# A nanobody against an ATP-cone domain

The target is an ATP-cone domain-containing protein from the bacterial candidate phyla.

Target sequence: MTHVVKASGAIQNYSAEKHRRSIQRSLYAVHVKAAVAHEITDKILHACHSWRENKAEVTTLDLKTFTIKQLTHYDKDAAMVYKKHKDIW

Starting nanobody, numbered sequentially along the chain: QVQLVETGGGLVQPGGSLKLSCAASGSTFSLFGMGWYRQAPGKQRELVATMNQFGFAISEDSVKGRFTISRDNAKNTVYLQMNSLKPEDTAVYYCNADSDDFFGPDYWGQGTQVTVSS

Predicted complex (target, then binder):
Amino acid sequence: MTHVVKASGAIQNYSAEKHRRSIQRSLYAVHVKAAVAHEITDKILHACHSWRENKAEVTTLDLKTFTIKQLTHYDKDAAMVYKKHKDIW
Amino acid sequence: QVQLVETGGGLVQPGGSLKLSCAASGSTFSLFGMGWYRQAPGKQRELVATMNQFGFAISEDSVKGRFTISRDNAKNTVYLQMNSLKPEDTAVYYCNADSDDFFGPDYWGQGTQVTVSS
């Protein structure tokens, strides 16, 4: 299980459920229909699992950067929404 | 810990309006992104609208122009104003509070039923 170091210094476990919702918000924001949004989200989460499988720790920034890169492959507008939403949080 | 209580659901005719409220208690409300999700029978729970702690809002396409999310940090409350309601808006509406996209728990209310029928 990949442990994550937050900016506060706290270590917490990654939550695929929360990550799924963050991706889906961005896809819905750019009018992607639910069935397609679920398919894209599943593919990104699968890629994320493979990417982090051999890592002991990843940061919030690592996950954000990975997610933006993946979204860009599927929908550039969703990637931009994801980036802007995270930049102001 | 945050507890969320939704109110304002009910039965309404097509074209009608409802305003949902979600009162939060516990931790500092102003630090959370707040959102409304809905679940119709036999369907997955889906995003309706969210608003981060700075007021940036995102909504699902089918509700844009009809539903408005707002928040009042002084009252620890988030609202969903629903106008021009359609039968396809029938669902249980859930309030959510979340401070992080990747880690830790989030908080959900028990839900409030909205039924739109003639």

All structures here are computed, and each outcome comes from comparing predicted interfaces, not from measurement.

## The middle of CDR3

The first variant changes the nanobody's Asp101 to Arg and is a poorer predicted binder. The aspartate forms salt bridges with target Arg25 and Lys86, and its backbone hydrogen-bonds to that of target His19. With arginine, the model cannot place the nanobody reliably, plausibly because a positive charge now faces positive partners.

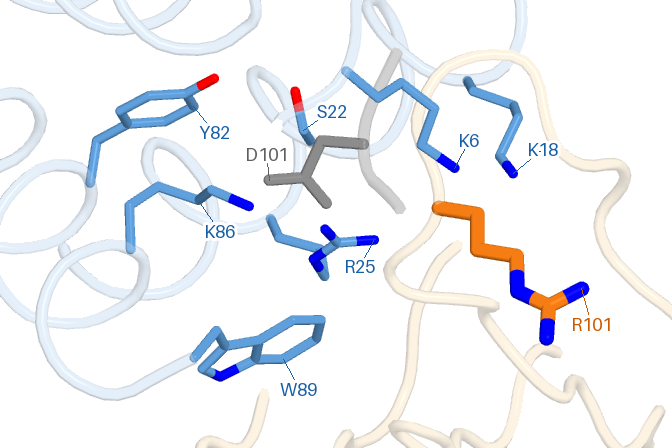
Asp101 to Arg, overlaid on the parent pose near target Arg25 and Lys86, with the old side chain gray, the new one orange and target residues blue. In every panel, a dashed line is a polar contact in that particular model; a bond that most other predictions lack is treated as absent in the text.

Changing Phe103 to Pro, also in CDR3, is predicted to diminish binding. The phenylalanine lies against the target's strand residues Val4, Lys6 and Gln12, with a backbone hydrogen bond to target Lys18. The variant's pose is uncertain; proline restricts the backbone and may distort the loop.

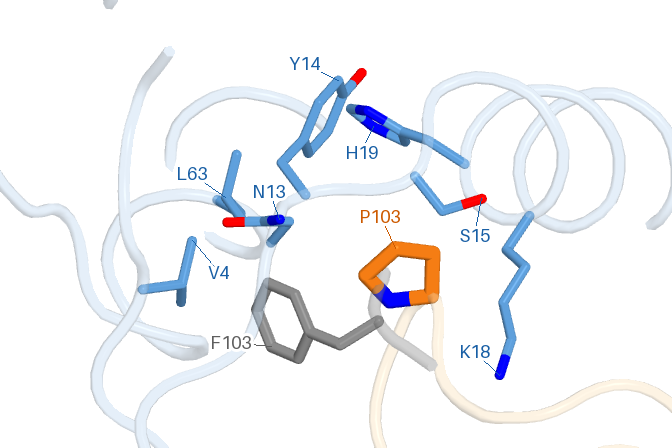
Phe103 to Pro, overlaid on the parent pose near target Val4 and Lys18.

Ile58 to Phe in CDR2, together with Phe103 to Leu, scores below the parent sequence. Ile58 normally rests on target Ala29, and Phe103 on the strands. No dependable pose emerges, and either change could be responsible, so the starting design remains the parent sequence.

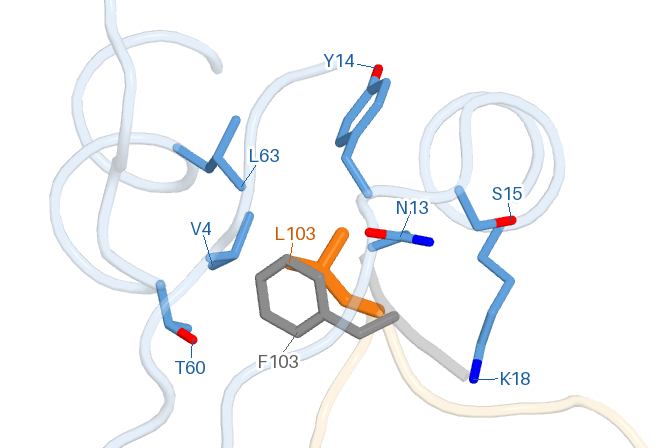
Phe103 to Leu, overlaid on the parent pose near target Val4, Lys18 and Leu63.

## CDR1 and the basic helix

With Gly33 to Ile in CDR1, the modelled interface improves greatly. Glycine only grazes target Trp89, whereas isoleucine packs against Arg25 on a target helix. The nanobody also gains salt bridges from Asp98 to target Arg25 and from Asp61 to target Lys33. Arginine has a hydrocarbon stem beneath its charged tip, and isoleucine may brace that stem so that the tip meets Asp98. This variant becomes the parent sequence.

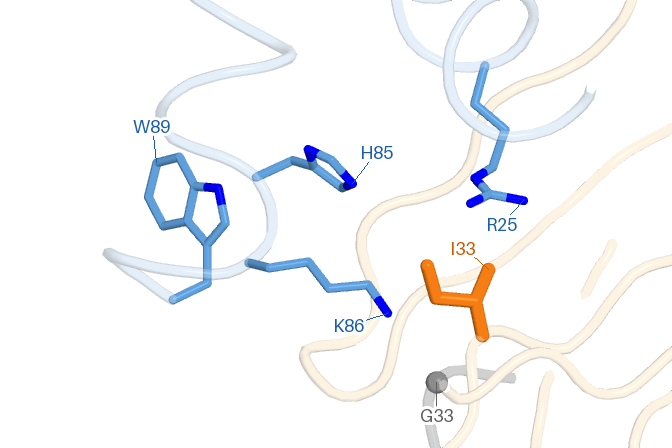
Gly33 to Ile, with target Arg25 and Trp89.

Combining Asp101 to Asn with Asp106 to Asn makes the nanobody far less likely to bind, by the model. These CDR3 aspartates pair with target Arg25 and Arg21, respectively, and the variant has no reliable pose. Asparagine keeps roughly the same shape without the charge, which suggests that charge matters at one or both positions.

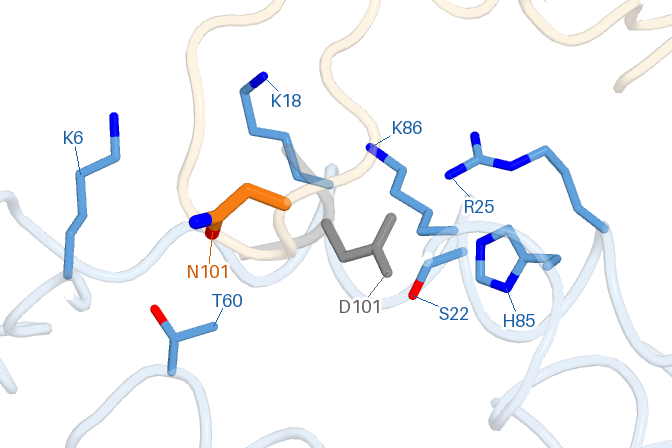
Asp101 to Asn, overlaid on the parent pose near target Lys18, Ser22 and Arg25.

## The aromatic residues of CDR2 and CDR3

Phe56 to Tyr, in CDR2, gives a poorer predicted binder. Phe56 has no lasting contact in this parent sequence, and tyrosine merely brushes target Ile88 and Trp89. Elsewhere, Pro105 loses its backbone hydrogen bond to target Lys18 and Trp108 leaves target Arg21, while Asp100 and Glu46 gain hydrogen bonds to target Lys18 and His38. These scattered shifts offer no clear explanation.

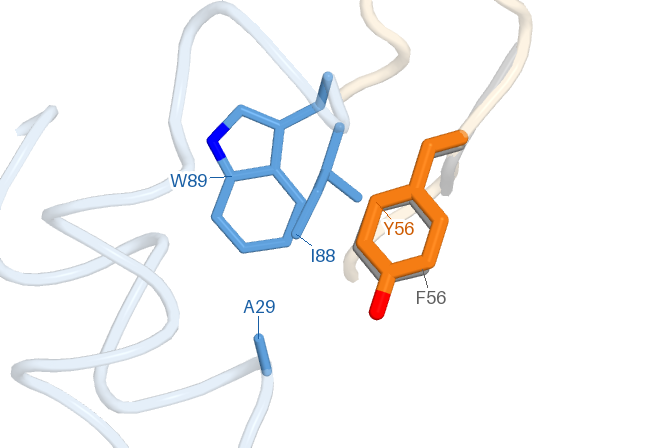
Phe56 to Tyr, with target Ala29, Ile88 and Trp89.

When CDR3's Phe102 changes to Leu, the modelled interface deteriorates sharply. The ring sits among the target's helical residues His19, Thr60, Leu63 and Lys64, while its backbone hydrogen-bonds to that of target Ser15. Leucine keeps only the His19 and Leu63 contacts, and the backbone bonds from Asp101 to target His19 and Pro105 to target Lys18 disappear too. The broad ring seems to anchor the loop in a way that a smaller hydrophobic group cannot.

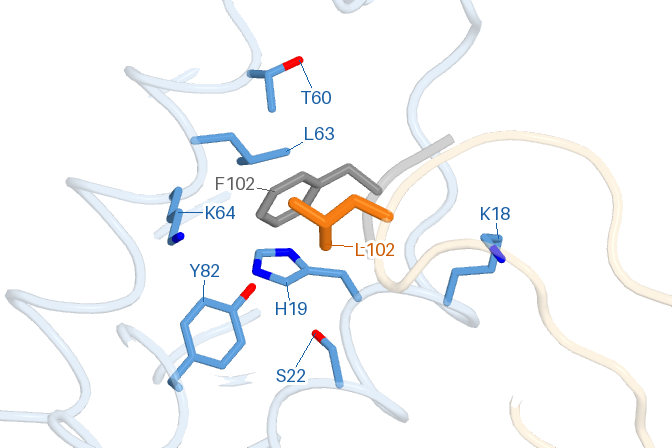
Phe102 to Leu, among target His19, Thr60, Leu63 and Lys64.

Phe56 to Tyr, now paired with Phe103 to Ala, is predicted to boost binding substantially. Tyr56 just reaches target Ala29. Ala103 keeps the packing on target Val4 and Gln12 but gives up the phenylalanine's contacts with Lys6 and Thr60 and its backbone bond to Lys18.

Since Tyr56 alone was unfavorable, alanine is the likelier source of the gain, although it is never tested singly. A small side chain may let the loop settle against the strands without proline's backbone constraint, and the neighboring Asp100 pairs with target Lys6 in this model. Both changes join Ile33 in the new parent sequence.

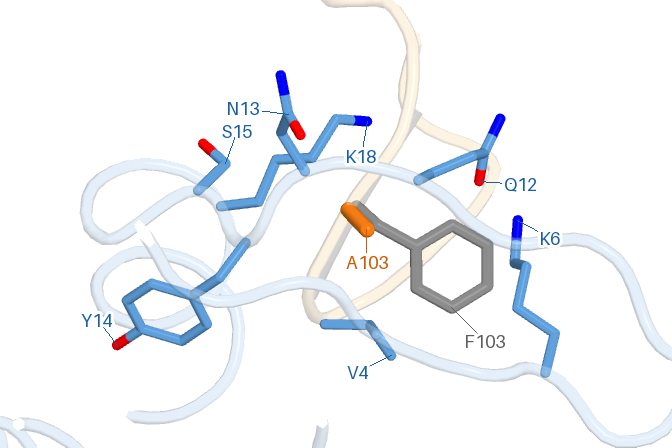
Phe103 to Ala, with target Val4, Lys6 and Gln12.

## Around the target's Arg25 and Lys6

The variant with Thr50 to Glu, in CDR2, scores below the parent sequence. Threonine packs on target Arg25; glutamate forms a salt bridge with it and touches target Trp89, while framework Glu60 loses contact with target Tyr28. Arg25 already pairs with the nanobody's Asp98 and Asp101, so another acid may add too little to justify burying a longer, charged side chain.

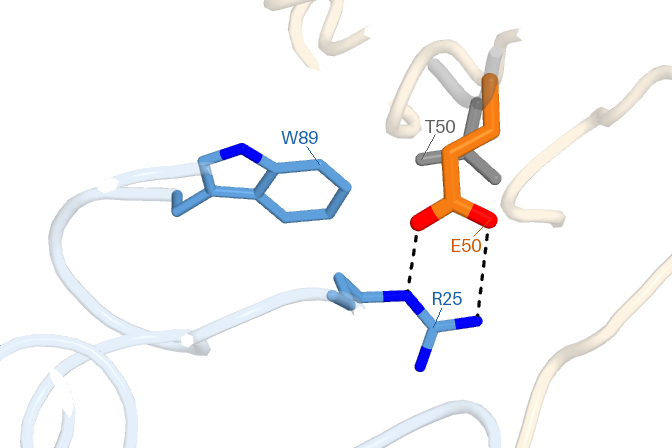
Thr50 to Glu, with target Arg25 and Trp89.

Asp100 to Trp, in CDR3, makes binding less likely by the model. The salt bridge to target Lys6 gives way to packing on target Trp89. The nanobody's Asp101 takes over Lys6, abandoning its own contacts with target His19, Ser22 and Arg25. The new aromatic contact apparently does not repay that rearrangement.

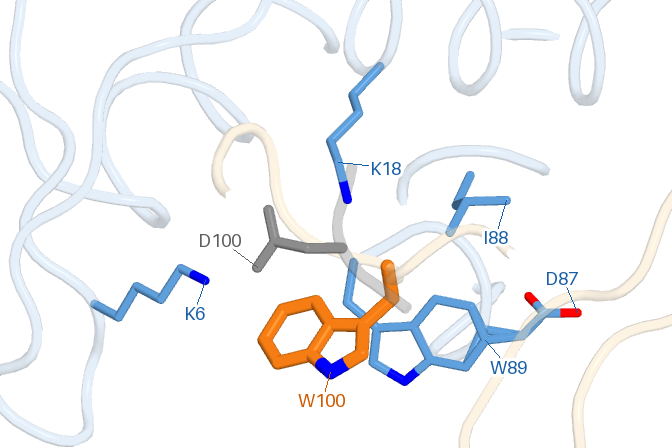
Asp100 to Trp, with target Lys6 and Trp89.

Asn52 to Ser in CDR2, combined with Asp101 to Lys, is predicted to diminish binding. Position 52 trades packing on target Trp89 for contact with Ile88 and a hydrogen bond to the backbone of Asp87, and other CDR2 residues gain contacts there too. Lys101 retains the backbone bond to target His19 and reaches Trp89, but loses the Arg25 salt bridge and a hydrogen bond to His85. This fits a preference for an acid at 101, though the serine may also contribute.

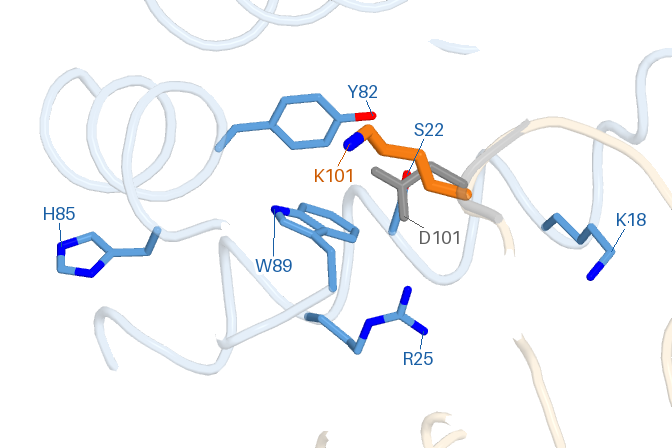
Asp101 to Lys, with target Ser22, Arg25, His85 and Trp89.

Changing Thr50 to Gln and Asp100 to Tyr together yields a much poorer predicted binder. Glutamine packs on target Arg25 as threonine does, while tyrosine leaves target Lys6 for His85 and Trp89. Asp101 again loses its backbone bond to target His19, and Ile58 comes off target Tyr28. The pattern resembles the Trp100 variant, but the two changes cannot be separated.

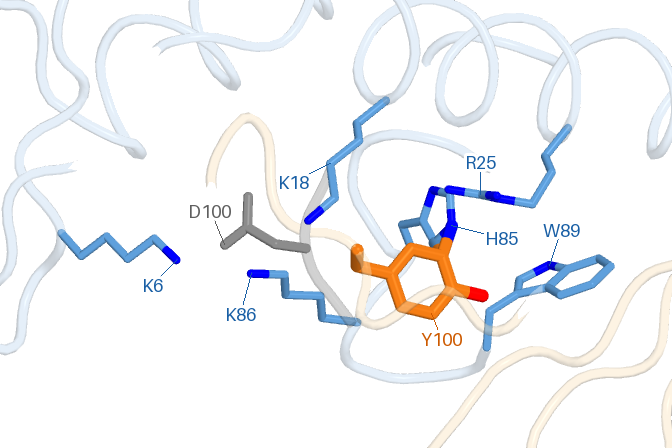
Asp100 to Tyr, with target Lys6, His85 and Trp89.

## The CDR2 surface and the CDR3 turn

With Ile58 to Gln and Gly104 to Ile, the variant scores far below the parent sequence. Here Ile58 packs against target Arg25, Tyr28, Ala29 and Trp89, while Gly104 in CDR3 skims target Gln12, Asn13 and Lys18. The model finds no convincing pose. A polar group on that largely hydrophobic patch, or a branched side chain in the turn, could each be disruptive.

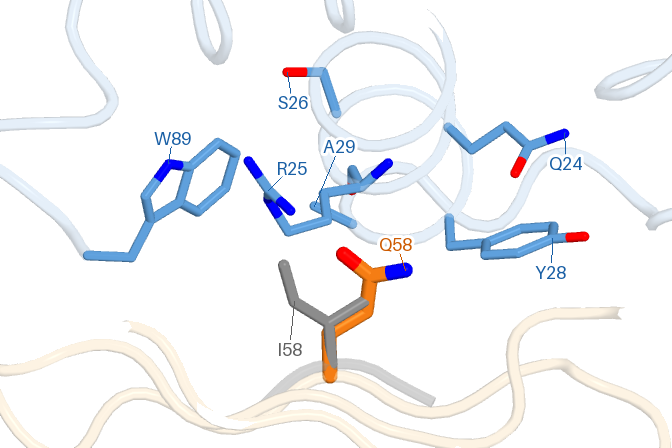
Ile58 to Gln, overlaid on the parent pose near target Arg25, Tyr28, Ala29 and Trp89.

Tyr56 to Gly with Asp100 to Ile is predicted to weaken binding severely. Glycine gives up only a marginal contact with target Ala29, whereas Ile100 exchanges the salt bridge to target Lys6 for packing on Ile88. Asp101 again moves to Lys6, losing target His19 and Ser22, and Asp98 loses its salt bridge to target Lys18. This points toward position 100, though glycine could also loosen CDR2.

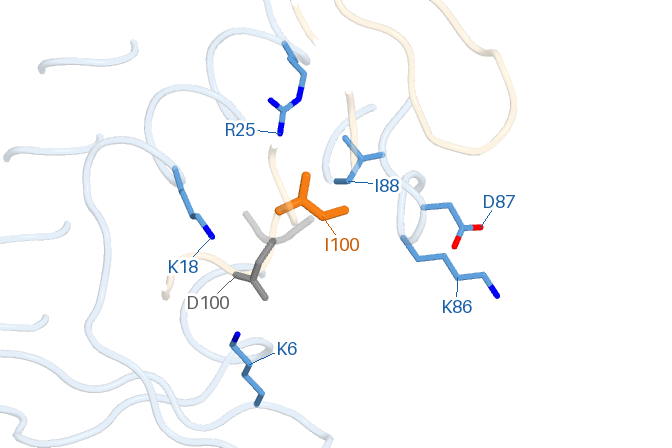
Asp100 to Ile, with target Lys6, Lys18 and Ile88.

Tyr56 to Asp leaves predicted binding essentially unchanged. The light touch on target Ala29 disappears, and nearby Gln53 gains packing on target Trp89. Position 56 seems peripheral in this pose, and the parent sequence keeps its tyrosine.

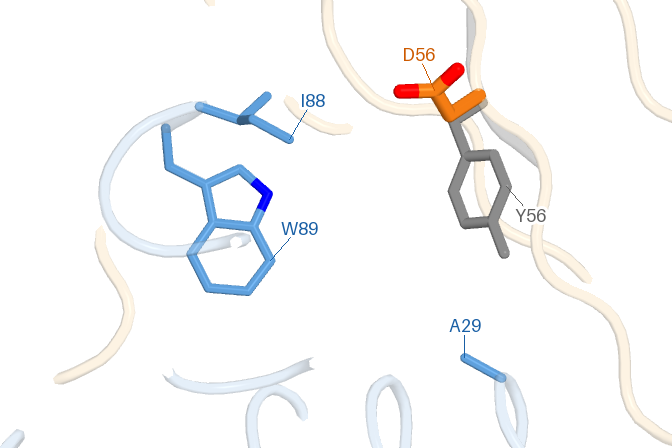
Tyr56 to Asp, with target Ala29, Ile88 and Trp89.

The modelled interface deteriorates markedly with Gln53 to Gly in CDR2 and Gly104 to Asn. Position 53 loses a faint contact with target Trp89, and Asn104 gains a backbone hydrogen bond to target Gln12. Such modest differences do not explain the size of the drop. The turn may need glycine's backbone freedom, but this pair does not establish that.

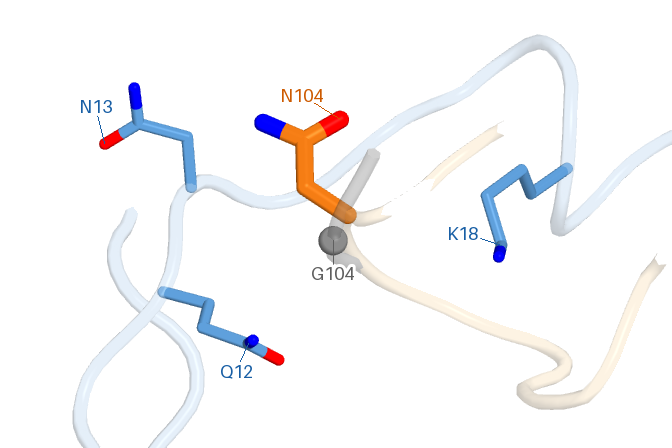
Gly104 to Asn, with target Gln12, Asn13 and Lys18.

## Along CDR3 and beside the target's Tyr28

Asp98 to Ser with Ser99 to Asp shifts a CDR3 charge along by one residue and gives a poorer predicted binder. Asp98 bridges target Lys18, Arg21 and Arg25, whereas serine only hydrogen-bonds to Lys18. Position 99 goes from grazing target Lys18 to salt bridges with Lys6 and Lys18, and Ile33 loses its packing on target Arg25. Net charge is unchanged, so its placement near the arginines appears to matter.

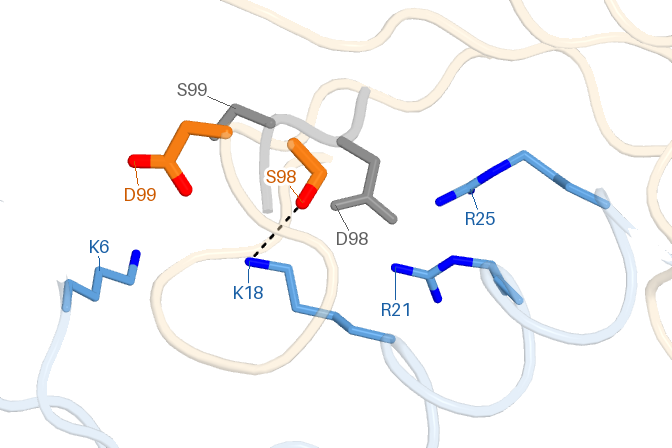
Asp98 to Ser and Ser99 to Asp, with target Lys6, Lys18, Arg21 and Arg25.

A variant carrying Ser59 to Trp in CDR2 and Gly104 to Leu is much less likely to bind, by the model. The original residues make only light contacts, Ser59 with target Tyr28 and Gly104 around target Gln12 and Lys18, and the variant cannot be placed with confidence. Every replacement of Gly104 accompanies a large predicted loss, but always alongside a second change.

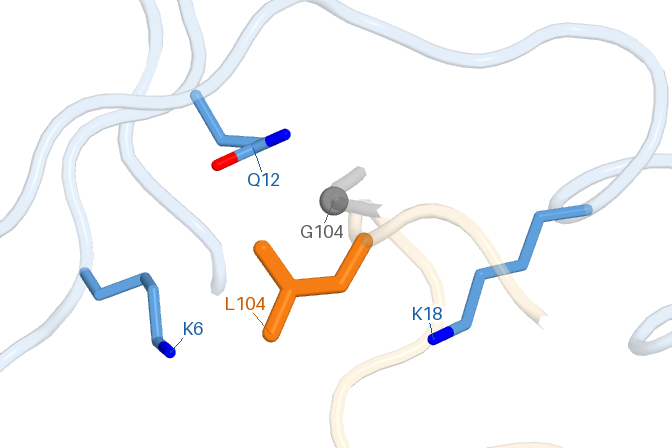
Gly104 to Leu, overlaid on the parent pose near target Lys6, Gln12 and Lys18.

Asp100 to Asn scores below the parent sequence. Asparagine leaves target Lys6, hydrogen-bonding to Arg25 and packing on His85 instead. Asp101 once more switches to Lys6 and loses target His19 and Ser22, while Asp98 loses its bridge to target Lys18. Because even a residue of similar size does this, lost charge is a likelier explanation than bulk across the variants at position 100.

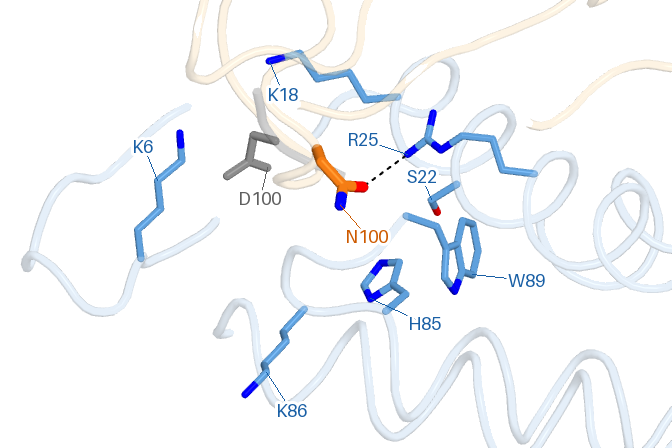
Asp100 to Asn, with target Lys6, Arg25 and His85.

## What this target wants from a binder

The best design carries Gly33 to Ile, Phe56 to Tyr and Phe103 to Ala. It scores far above the starting nanobody, and its interface is predicted with confidence.

Final sequence: QVQLVETGGGLVQPGGSLKLSCAASGSTFSLFIMGWYRQAPGKQRELVATMNQFGYAISEDSVKGRFTISRDNAKNTVYLQMNSLKPEDTAVYYCNADSDDFAGPDYWGQGTQVTVSS

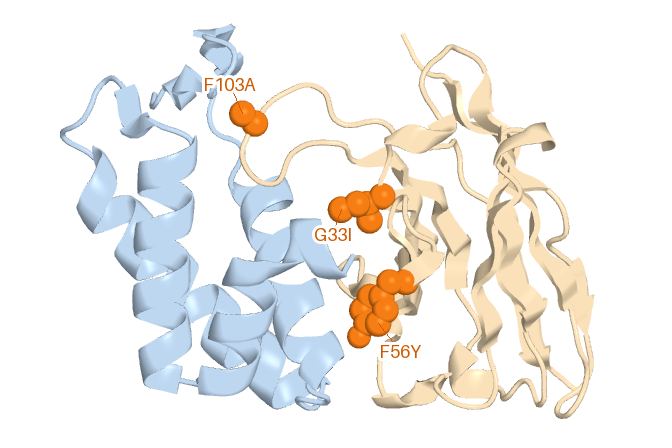
The whole final complex, with the target pale blue, the nanobody pale orange and the side chains that differ from the start as orange spheres.

The predictions favor precisely placed acids in CDR3: Asp98 facing target Lys18, Arg21 and Arg25, Asp100 facing Lys6, Asp101 facing Arg25, and Asp106 facing Arg21. The evidence is most direct for Asp100 and Asp101, which were each changed alone.

They also favor close packing around those charges. Ile33 and the compact Thr50 lie against target Arg25, Ile58 covers the patch around target Tyr28 and Ala29, and the Phe102 ring sits among target His19, Thr60, Leu63 and Lys64. Beside the target's strands, small residues appear best, with alanine at 103 and probably glycine at 104. Position 56 accepts either tyrosine or aspartate.

The predictions argue against neutralizing, reversing or moving the CDR3 charges, replacing Phe102 with leucine, putting proline at 103 or adding an acid at 50. Extra contacts with the target's C-terminal Ile88 and Trp89 do not make up for disturbing CDR3's salt bridges and backbone hydrogen bonds.